Antibody variants against a HicB-like antitoxin

How can one antibody cover exposed hydrophobic side chains while satisfying the acidic groups and backbone edges around them? That is the problem posed by this site on a HicB-like antitoxin domain-containing protein from Pseudomonadota.

Target sequence: MRFVLALHTDDGVAYGVTVPDLPGCFSAGETLDQAIENAYEAIDAHVELLMDEGESLPELRPLAIHQANPDLSGAVWVVIEVAVERYLSHRK

Starting antibody Fv: VH: QITLKESGPTLVKPTQTLTLTCTFSGFSDSTGNILVSWIRQPPGKALEWLASILVPGYRLNNPSLKSRLTVTKDTSKNQVVLTMTNMDPVDTATYYCARMEQLTSDRPMEFIWGQGTLVTVSS VL: DIQMTQSPSSLSTSVGDRVTITCRASQDISVTLAWYQQKPGKAPKLLIYAASRLESGVASRFSGSGSGTDFTFTISSLQPEDVATYFCQQSYDNEWTFGQGTKLEIK

Co-folded model of the target and the binder:
Amino acid sequence: MRFVLALHTDDGVAYGVTVPDLPGCFSAGETLDQAIENAYEAIDAHVELLMDEGESLPELRPLAIHQANPDLSGAVWVVIEVAVERYLSHRK
Amino acid sequence: QITLKESGPTLVKPTQTLTLTCTFSGFSDSTGNILVSWIRQPPGKALEWLASILVPGYRLNNPSLKSRLTVTKDTSKNQVVLTMTNMDPVDTATYYCARMEQLTSDRPMEFIWGQGTLVTVSS
Amino acid sequence: DIQMTQSPSSLSTSVGDRVTITCRASQDISVTLAWYQQKPGKAPKLLIYAASRLESGVASRFSGSGSGTDFTFTISSLQPEDVATYFCQQSYDNEWTFGQGTKLEIK
């Protein structure tokens, strides 16, 4: 599945990551690359939790919707693909 | 093992600026992946979230408190600082800092609270 | 923002009784709900996270259930040390909100 990441930084070095379509899912890193790598793990863990609890995956909204959100102003935008299909089979 | 401790003044006059420091020990936040939050509780009332910080450039503020709040993080000192301007007697509360860590498959969240500090705003 | 409505506001019951406390969210929050215990003059203690998952070191008499908007916290057999205020917290959005609390007492 493809997830939008909103990345924020104050010093251009360390980045915080918000996953707008997964409320409560966040990560960070000392570099941009590390922040993105940590976001893969964060999304994977969050989706596993939802599936284990019998919840549905949230609807993923287009990047343009998130870019229009004033709460995410100034973000660096990245779209990543996370393989979460293995958790869909555990629902049964 | 892992602890957070709030420090700062216990008495503030109306209109003054409150500055509180959260110092954490038993871990290092060198990766910047630990969310630290400030929460307050007026005597006998519900908890109210104030602000959170993940990295120096990523901060979230309770919109009902608008521009009164500033939160900063110094990972080299294991400290988070809350500044709240224009204090009023209604801001009298116990102020907590709390730590959240990103979910993992083994332990999805870790919520650790400081013991809190009572701040009284009185003329 | 997401409002959490907790009930009852207070509860007085006997040792060994089953205790049930509810929270209702103003919108669907999936399972992003935690339950806390707070004793007077102490910081909140996490008991339940993700609506139903027991925090490490917490007694098994505590449990939680629910998803979406309606959540339930249960103490299967009340013990004297369980006298406290209990409250829920949503973490669905970046603007955390808390229930008003339930003060639990023993008759």

All structures here are modelled, and every binding outcome is predicted from them rather than measured. Numbering is sequential along each chain. Antibody residues are marked heavy or light, and unmarked residues are the target's.

Initially, the heavy chain gathers around F26 on the target's strands, while the light chain meets helical L49, D52 and E53 and the loop residue E55. Each mutant is built from and compared with the baseline, the best design so far.

What does heavy L103S/S105R do in CDR-H3? The leucine only grazes A42, A45, H46 and L49, and the serine A45 and E48.

Result: The pair is predicted to boost binding and becomes the baseline. Heavy S103 brushes A45, while heavy R105 forms a salt bridge with E48 and a hydrogen bond to Y87. These bonds may outweigh repulsion from nearby R86.

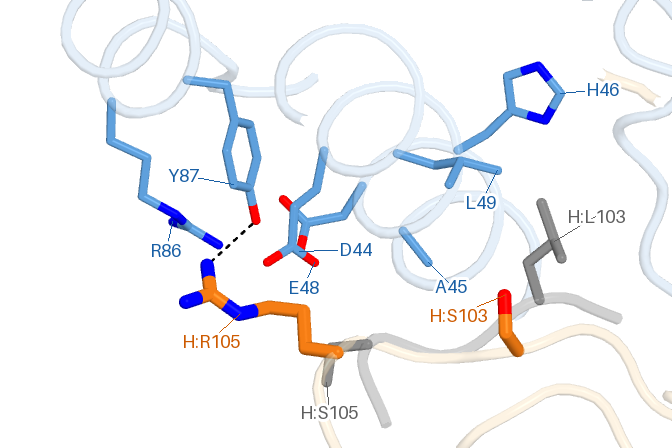
Heavy L103S/S105R near A45, E48, R86 and Y87, with old side chains gray, new ones orange and target residues blue. Only one of the repeated predictions is pictured each time, with dashes for its possible hydrogen bonds; the description keeps to bonds found in a majority of the models.

How about heavy E101Q in CDR-H3 with light N94L in CDR-L3? Neither original residue touches the target consistently.

Result: This mutant is expected to enhance affinity, and both swaps are kept. Light L94 rests against G24 and F26, plausibly burying more of the ring. Heavy Q101 still lacks steady contacts, though shedding negative charge could suit this acidic target.

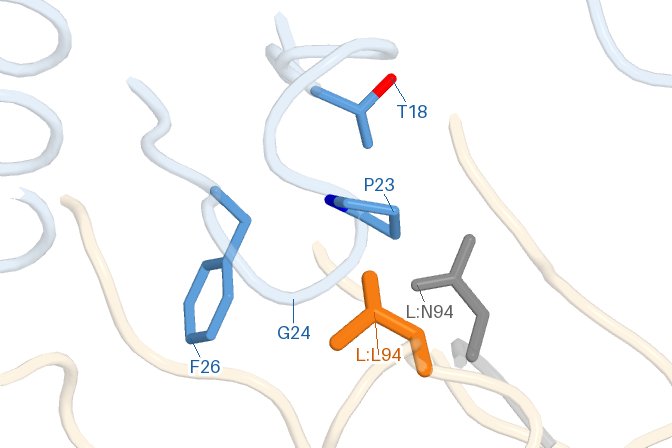
Light N94L beside G24 and F26.

What follows from heavy Q102M/S103R with light S52Y/S91L? Heavy Q102 hydrogen-bonds to the F26 backbone, and light S52 (CDR-L2) to E53. Heavy S103 skims A45, and light S91 (CDR-L3) skims G24.

Result: The swaps are predicted to diminish binding sharply. Heavy R103 gains a salt bridge with E48, but both original hydrogen bonds disappear. Unsatisfied polar groups or added bulk could be responsible.

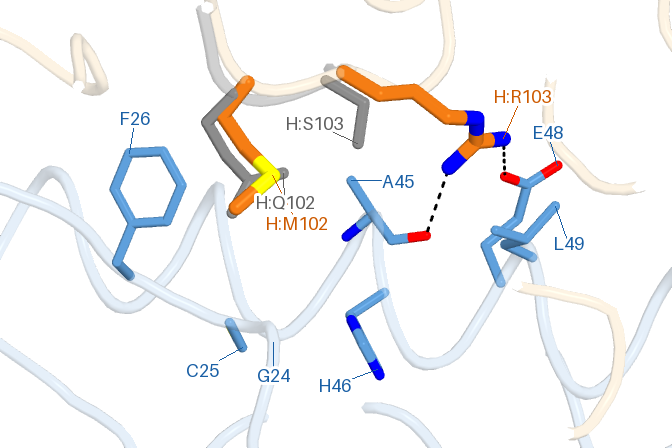
Heavy Q102M/S103R near F26, A45, E48 and L49.

What if heavy S103I accompanies light L94N? The serine lies at the edge of A45, and the leucine covers G24 and F26.

Result: Expected affinity is greatly reduced. Heavy I103 reaches L49, but light N94 hardly meets G24 or F26. Losing hydrophobic cover there is a likely cause, although neither swap is tested alone.

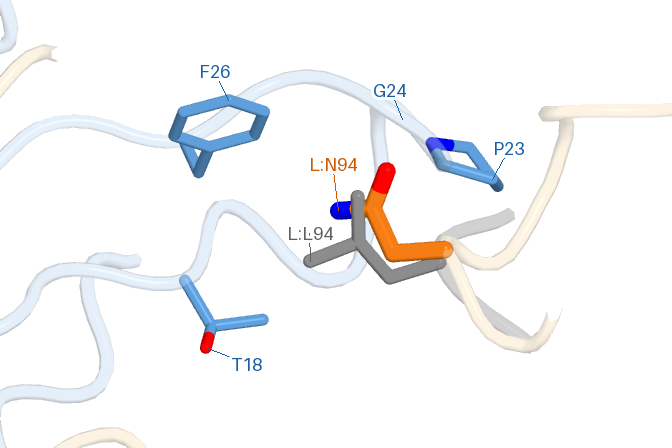
Light L94N beside G24 and F26.

How does heavy N33S/Q102I/S103L/T104R fare? Heavy N33 (CDR-H1) and heavy Q102 hydrogen-bond to the backbones of A28 and F26, respectively. The other two brush A45, and the threonine also E41.

Result: Predicted binding is much diminished. Heavy L103 meets A45 and L49, and heavy R104 pairs with E41, but both backbone bonds are lost. The helix contacts apparently cannot make up for a looser hold on the strand.

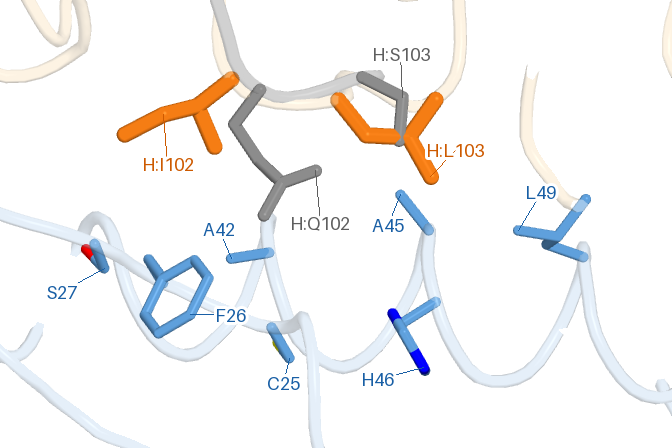
Heavy Q102I/S103L near F26, S27, A45 and L49.

Does heavy L54I matter? This CDR-H2 leucine lies against G16, F26 and A28.

Result: The single swap is predicted to boost binding and joins the baseline. Isoleucine keeps only the F26 contact, so the contacts do not explain the gain. Branching nearer the backbone might suit the loop's shape.

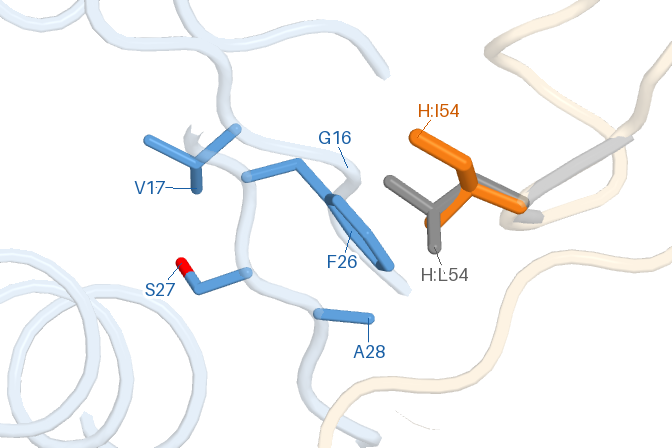
Heavy L54I near G16, F26 and A28.

What comes of heavy S30T/Y58G/M100L with light V31I? Heavy S30 (CDR-H1) grazes E30, heavy Y58 (CDR-H2) covers H8 and T18, and heavy M100 (CDR-H3) meets F26. Light V31 (CDR-L1) touches E53 and E55.

Result: The combination is expected to reduce affinity severely. Light I31 adds L49 and L50, while heavy T30 and heavy L100 keep similar contacts. Heavy G58 has no side chain to cover the strands, making it the leading suspect.

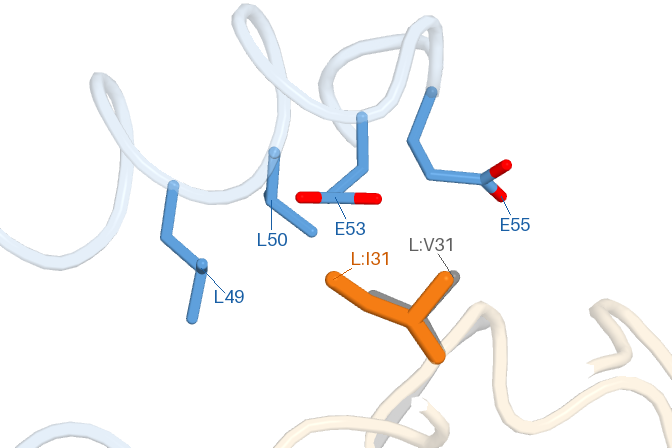
Light V31I beside L49, L50, E53 and E55.

And heavy M100L/S103M/E110Q with light V31I? Heavy M100 contacts F26, heavy S103 skims A45, and heavy E110 (CDR-H3) has no steady target partner. Light V31 sits against E53 and E55.

Result: Predicted binding is essentially unchanged, so the baseline stays. Heavy M103 spreads over A45, H46 and L49, while light S52 loses its bond to E53. The effects may cancel, or each may be small.

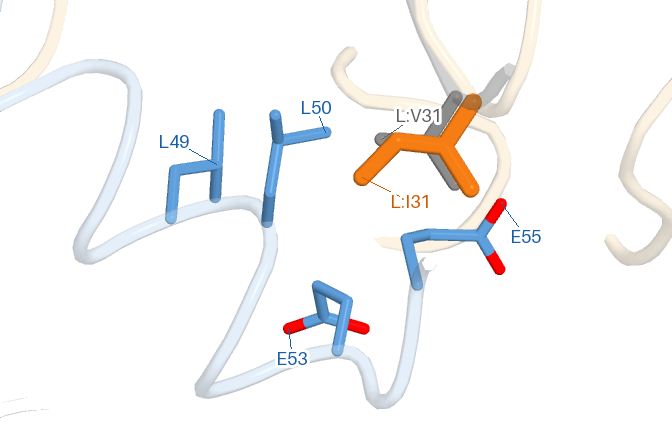
Light V31I with L49, L50, E53 and E55.

What happens with just heavy Y58G and light V31I? The tyrosine rests on H8 and T18, the valine on E53 and E55.

Result: This pair is predicted to diminish binding greatly. Light I31 keeps the valine's partners, but heavy G58 only brushes H8 and G16, and heavy V55 loses Y15 and G16. Since the previous mutant tolerates light V31I, the missing aromatic ring probably explains the drop.

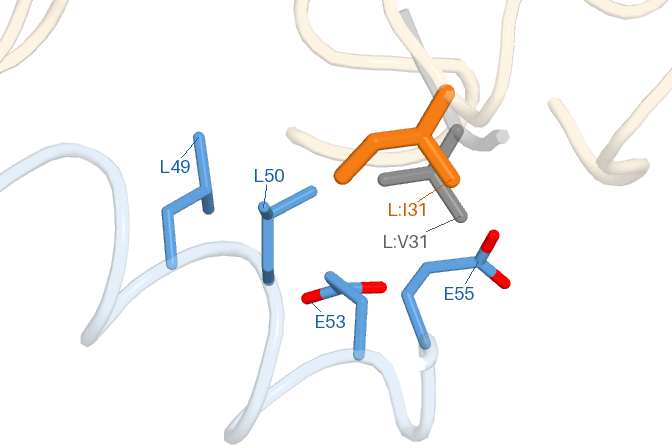
Light V31I near E53 and E55.

What is the effect of heavy N33F/G57I? The asparagine contacts F26 and S27 and bonds to the A28 backbone. The CDR-H2 glycine skims H8, T9 and D10.

Result: A large reduction in affinity is expected. Heavy I57 presses against those same residues, but heavy F33 cannot form the A28 bond, and heavy Q102 loses its bond to F26. Added bulk may disturb the fit along the strand.

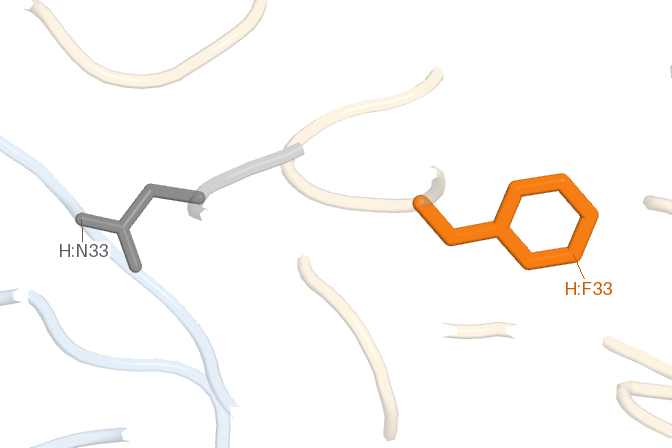
Heavy N33F, with the old binder laid onto the new pose and no target residue close enough to draw.

Where does heavy Q102S with light S91Y lead? The glutamine touches F26 and bonds to its backbone, while the serine grazes G24.

Result: Expected affinity holds about level, and neither swap is kept. Heavy S102 still touches F26 without the hydrogen bond, suggesting that this bond alone is dispensable. Light Y91 remains peripheral.

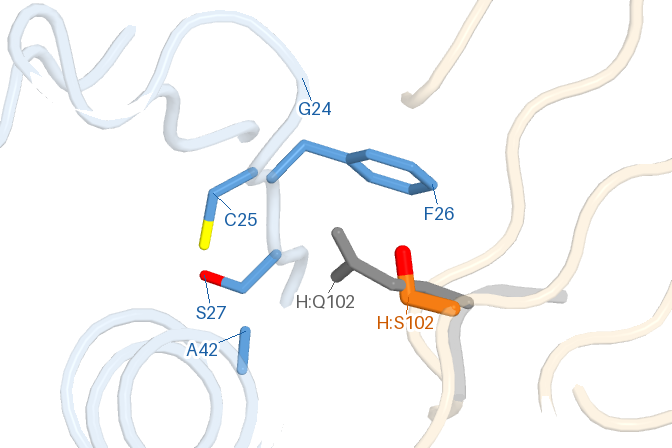
Heavy Q102S near F26, S27 and A42.

How does heavy I34L/I54D/P56Y/Y58Q compare? Heavy I34 (CDR-H1) brushes F26, and heavy P56 (CDR-H2) brushes D10. Heavy I54 lies against F26, and heavy Y58 against H8 and T18.

Result: These swaps are predicted to diminish binding steeply. The modelled pose is too uncertain to assign contacts. Placing a charge beside F26 and removing the tyrosine at heavy 58 are both plausible costs.

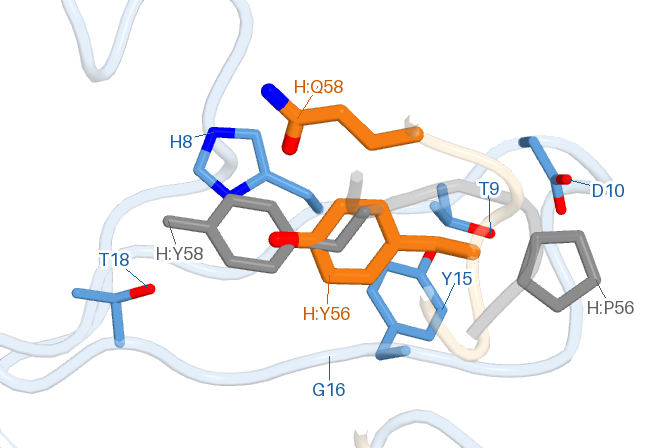
Heavy P56Y/Y58Q with H8, D10 and T18.

What about heavy I34F/M100Q with light V31I/T32L? Heavy I34 skims F26, and heavy M100 rests on it. In CDR-L1, light V31 meets E53 and E55, while light T32 lacks a steady contact.

Result: The set is expected to enhance affinity and becomes the baseline. Light L32 reaches H46, and light I31 adds L49 and L50. Both heavy swaps keep similar F26 contacts, while heavy Q102 shifts its hydrogen bond to the N38 backbone. Fuller cover of the helix may contribute, but no swap is isolated.

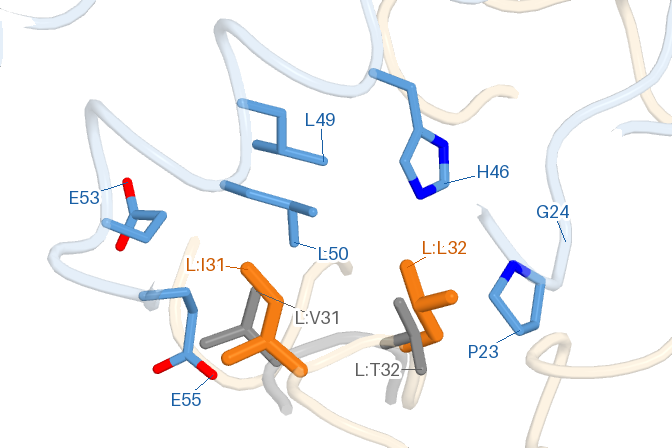
Light V31I/T32L near H46, L49, L50 and E53.

What does light I31V do alone? The isoleucine contacts L49, L50, E53 and E55.

Result: Predicted binding scarcely moves, and isoleucine stays. Valine gives up L49 and L50, so these extra contacts seem to add little.

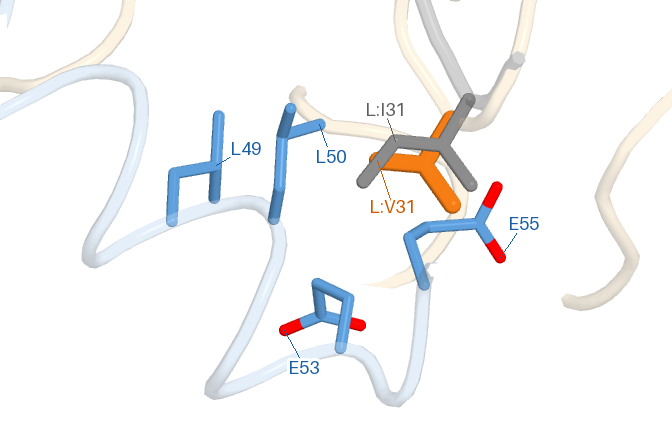
Light I31V beside L49, L50, E53 and E55.

How does heavy F34I with light S91F behave? The old residues lightly touch F26 and G24, respectively.

Result: Affinity is expected to remain similar, and the baseline stands. Both replacements stay marginal, and heavy Q102 bonds to the F26 backbone again. Neither position appears to carry much of the interface.

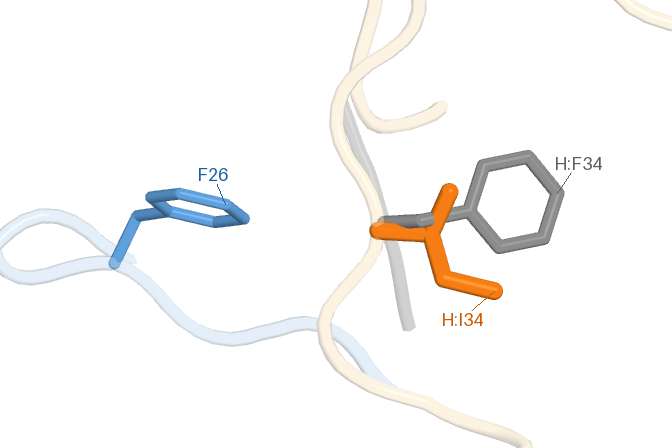
Heavy F34I beside F26.

The best design carries heavy I34F/L54I/M100Q/E101Q/L103S/S105R and light V31I/T32L/N94L. Together, these swaps are predicted to boost binding greatly over the start, with a confidently modelled interface.

Final sequence: VH: QITLKESGPTLVKPTQTLTLTCTFSGFSDSTGNFLVSWIRQPPGKALEWLASIIVPGYRLNNPSLKSRLTVTKDTSKNQVVLTMTNMDPVDTATYYCARQQQSTRDRPMEFIWGQGTLVTVSS VL: DIQMTQSPSSLSTSVGDRVTITCRASQDISILLAWYQQKPGKAPKLLIYAASRLESGVASRFSGSGSGTDFTFTISSLQPEDVATYFCQQSYDLEWTFGQGTKLEIK

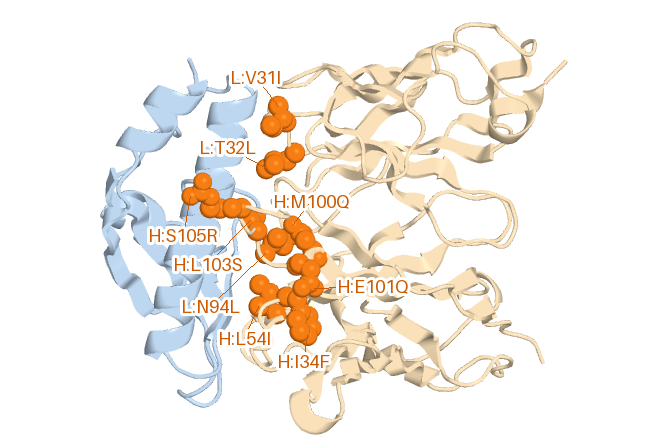
The final complex, with the target pale blue, the binder pale orange and side chains that differ from the start as orange spheres.

The predictions favor surrounding F26 with aliphatic side chains at heavy 35, heavy 54 and light 94, with isoleucine preferred to leucine at heavy 54. They also favor tyrosine at heavy 58 over H8 and T18, and asparagine at heavy 33 for the A28 backbone. Along the helix and adjoining loop, the preferred design pairs heavy R105 with E48, light L32 with H46, light S52 and light R53 with E53, and light S30 with E55. Most of these preferences are inferred from grouped swaps or modelled contacts.

Heavy 34, light 31 and light 91 appear tolerant. The predictions argue against removing the heavy 58 ring, making heavy 54 or light 94 polar, or trading several hydrogen bonds at once for bulkier side chains.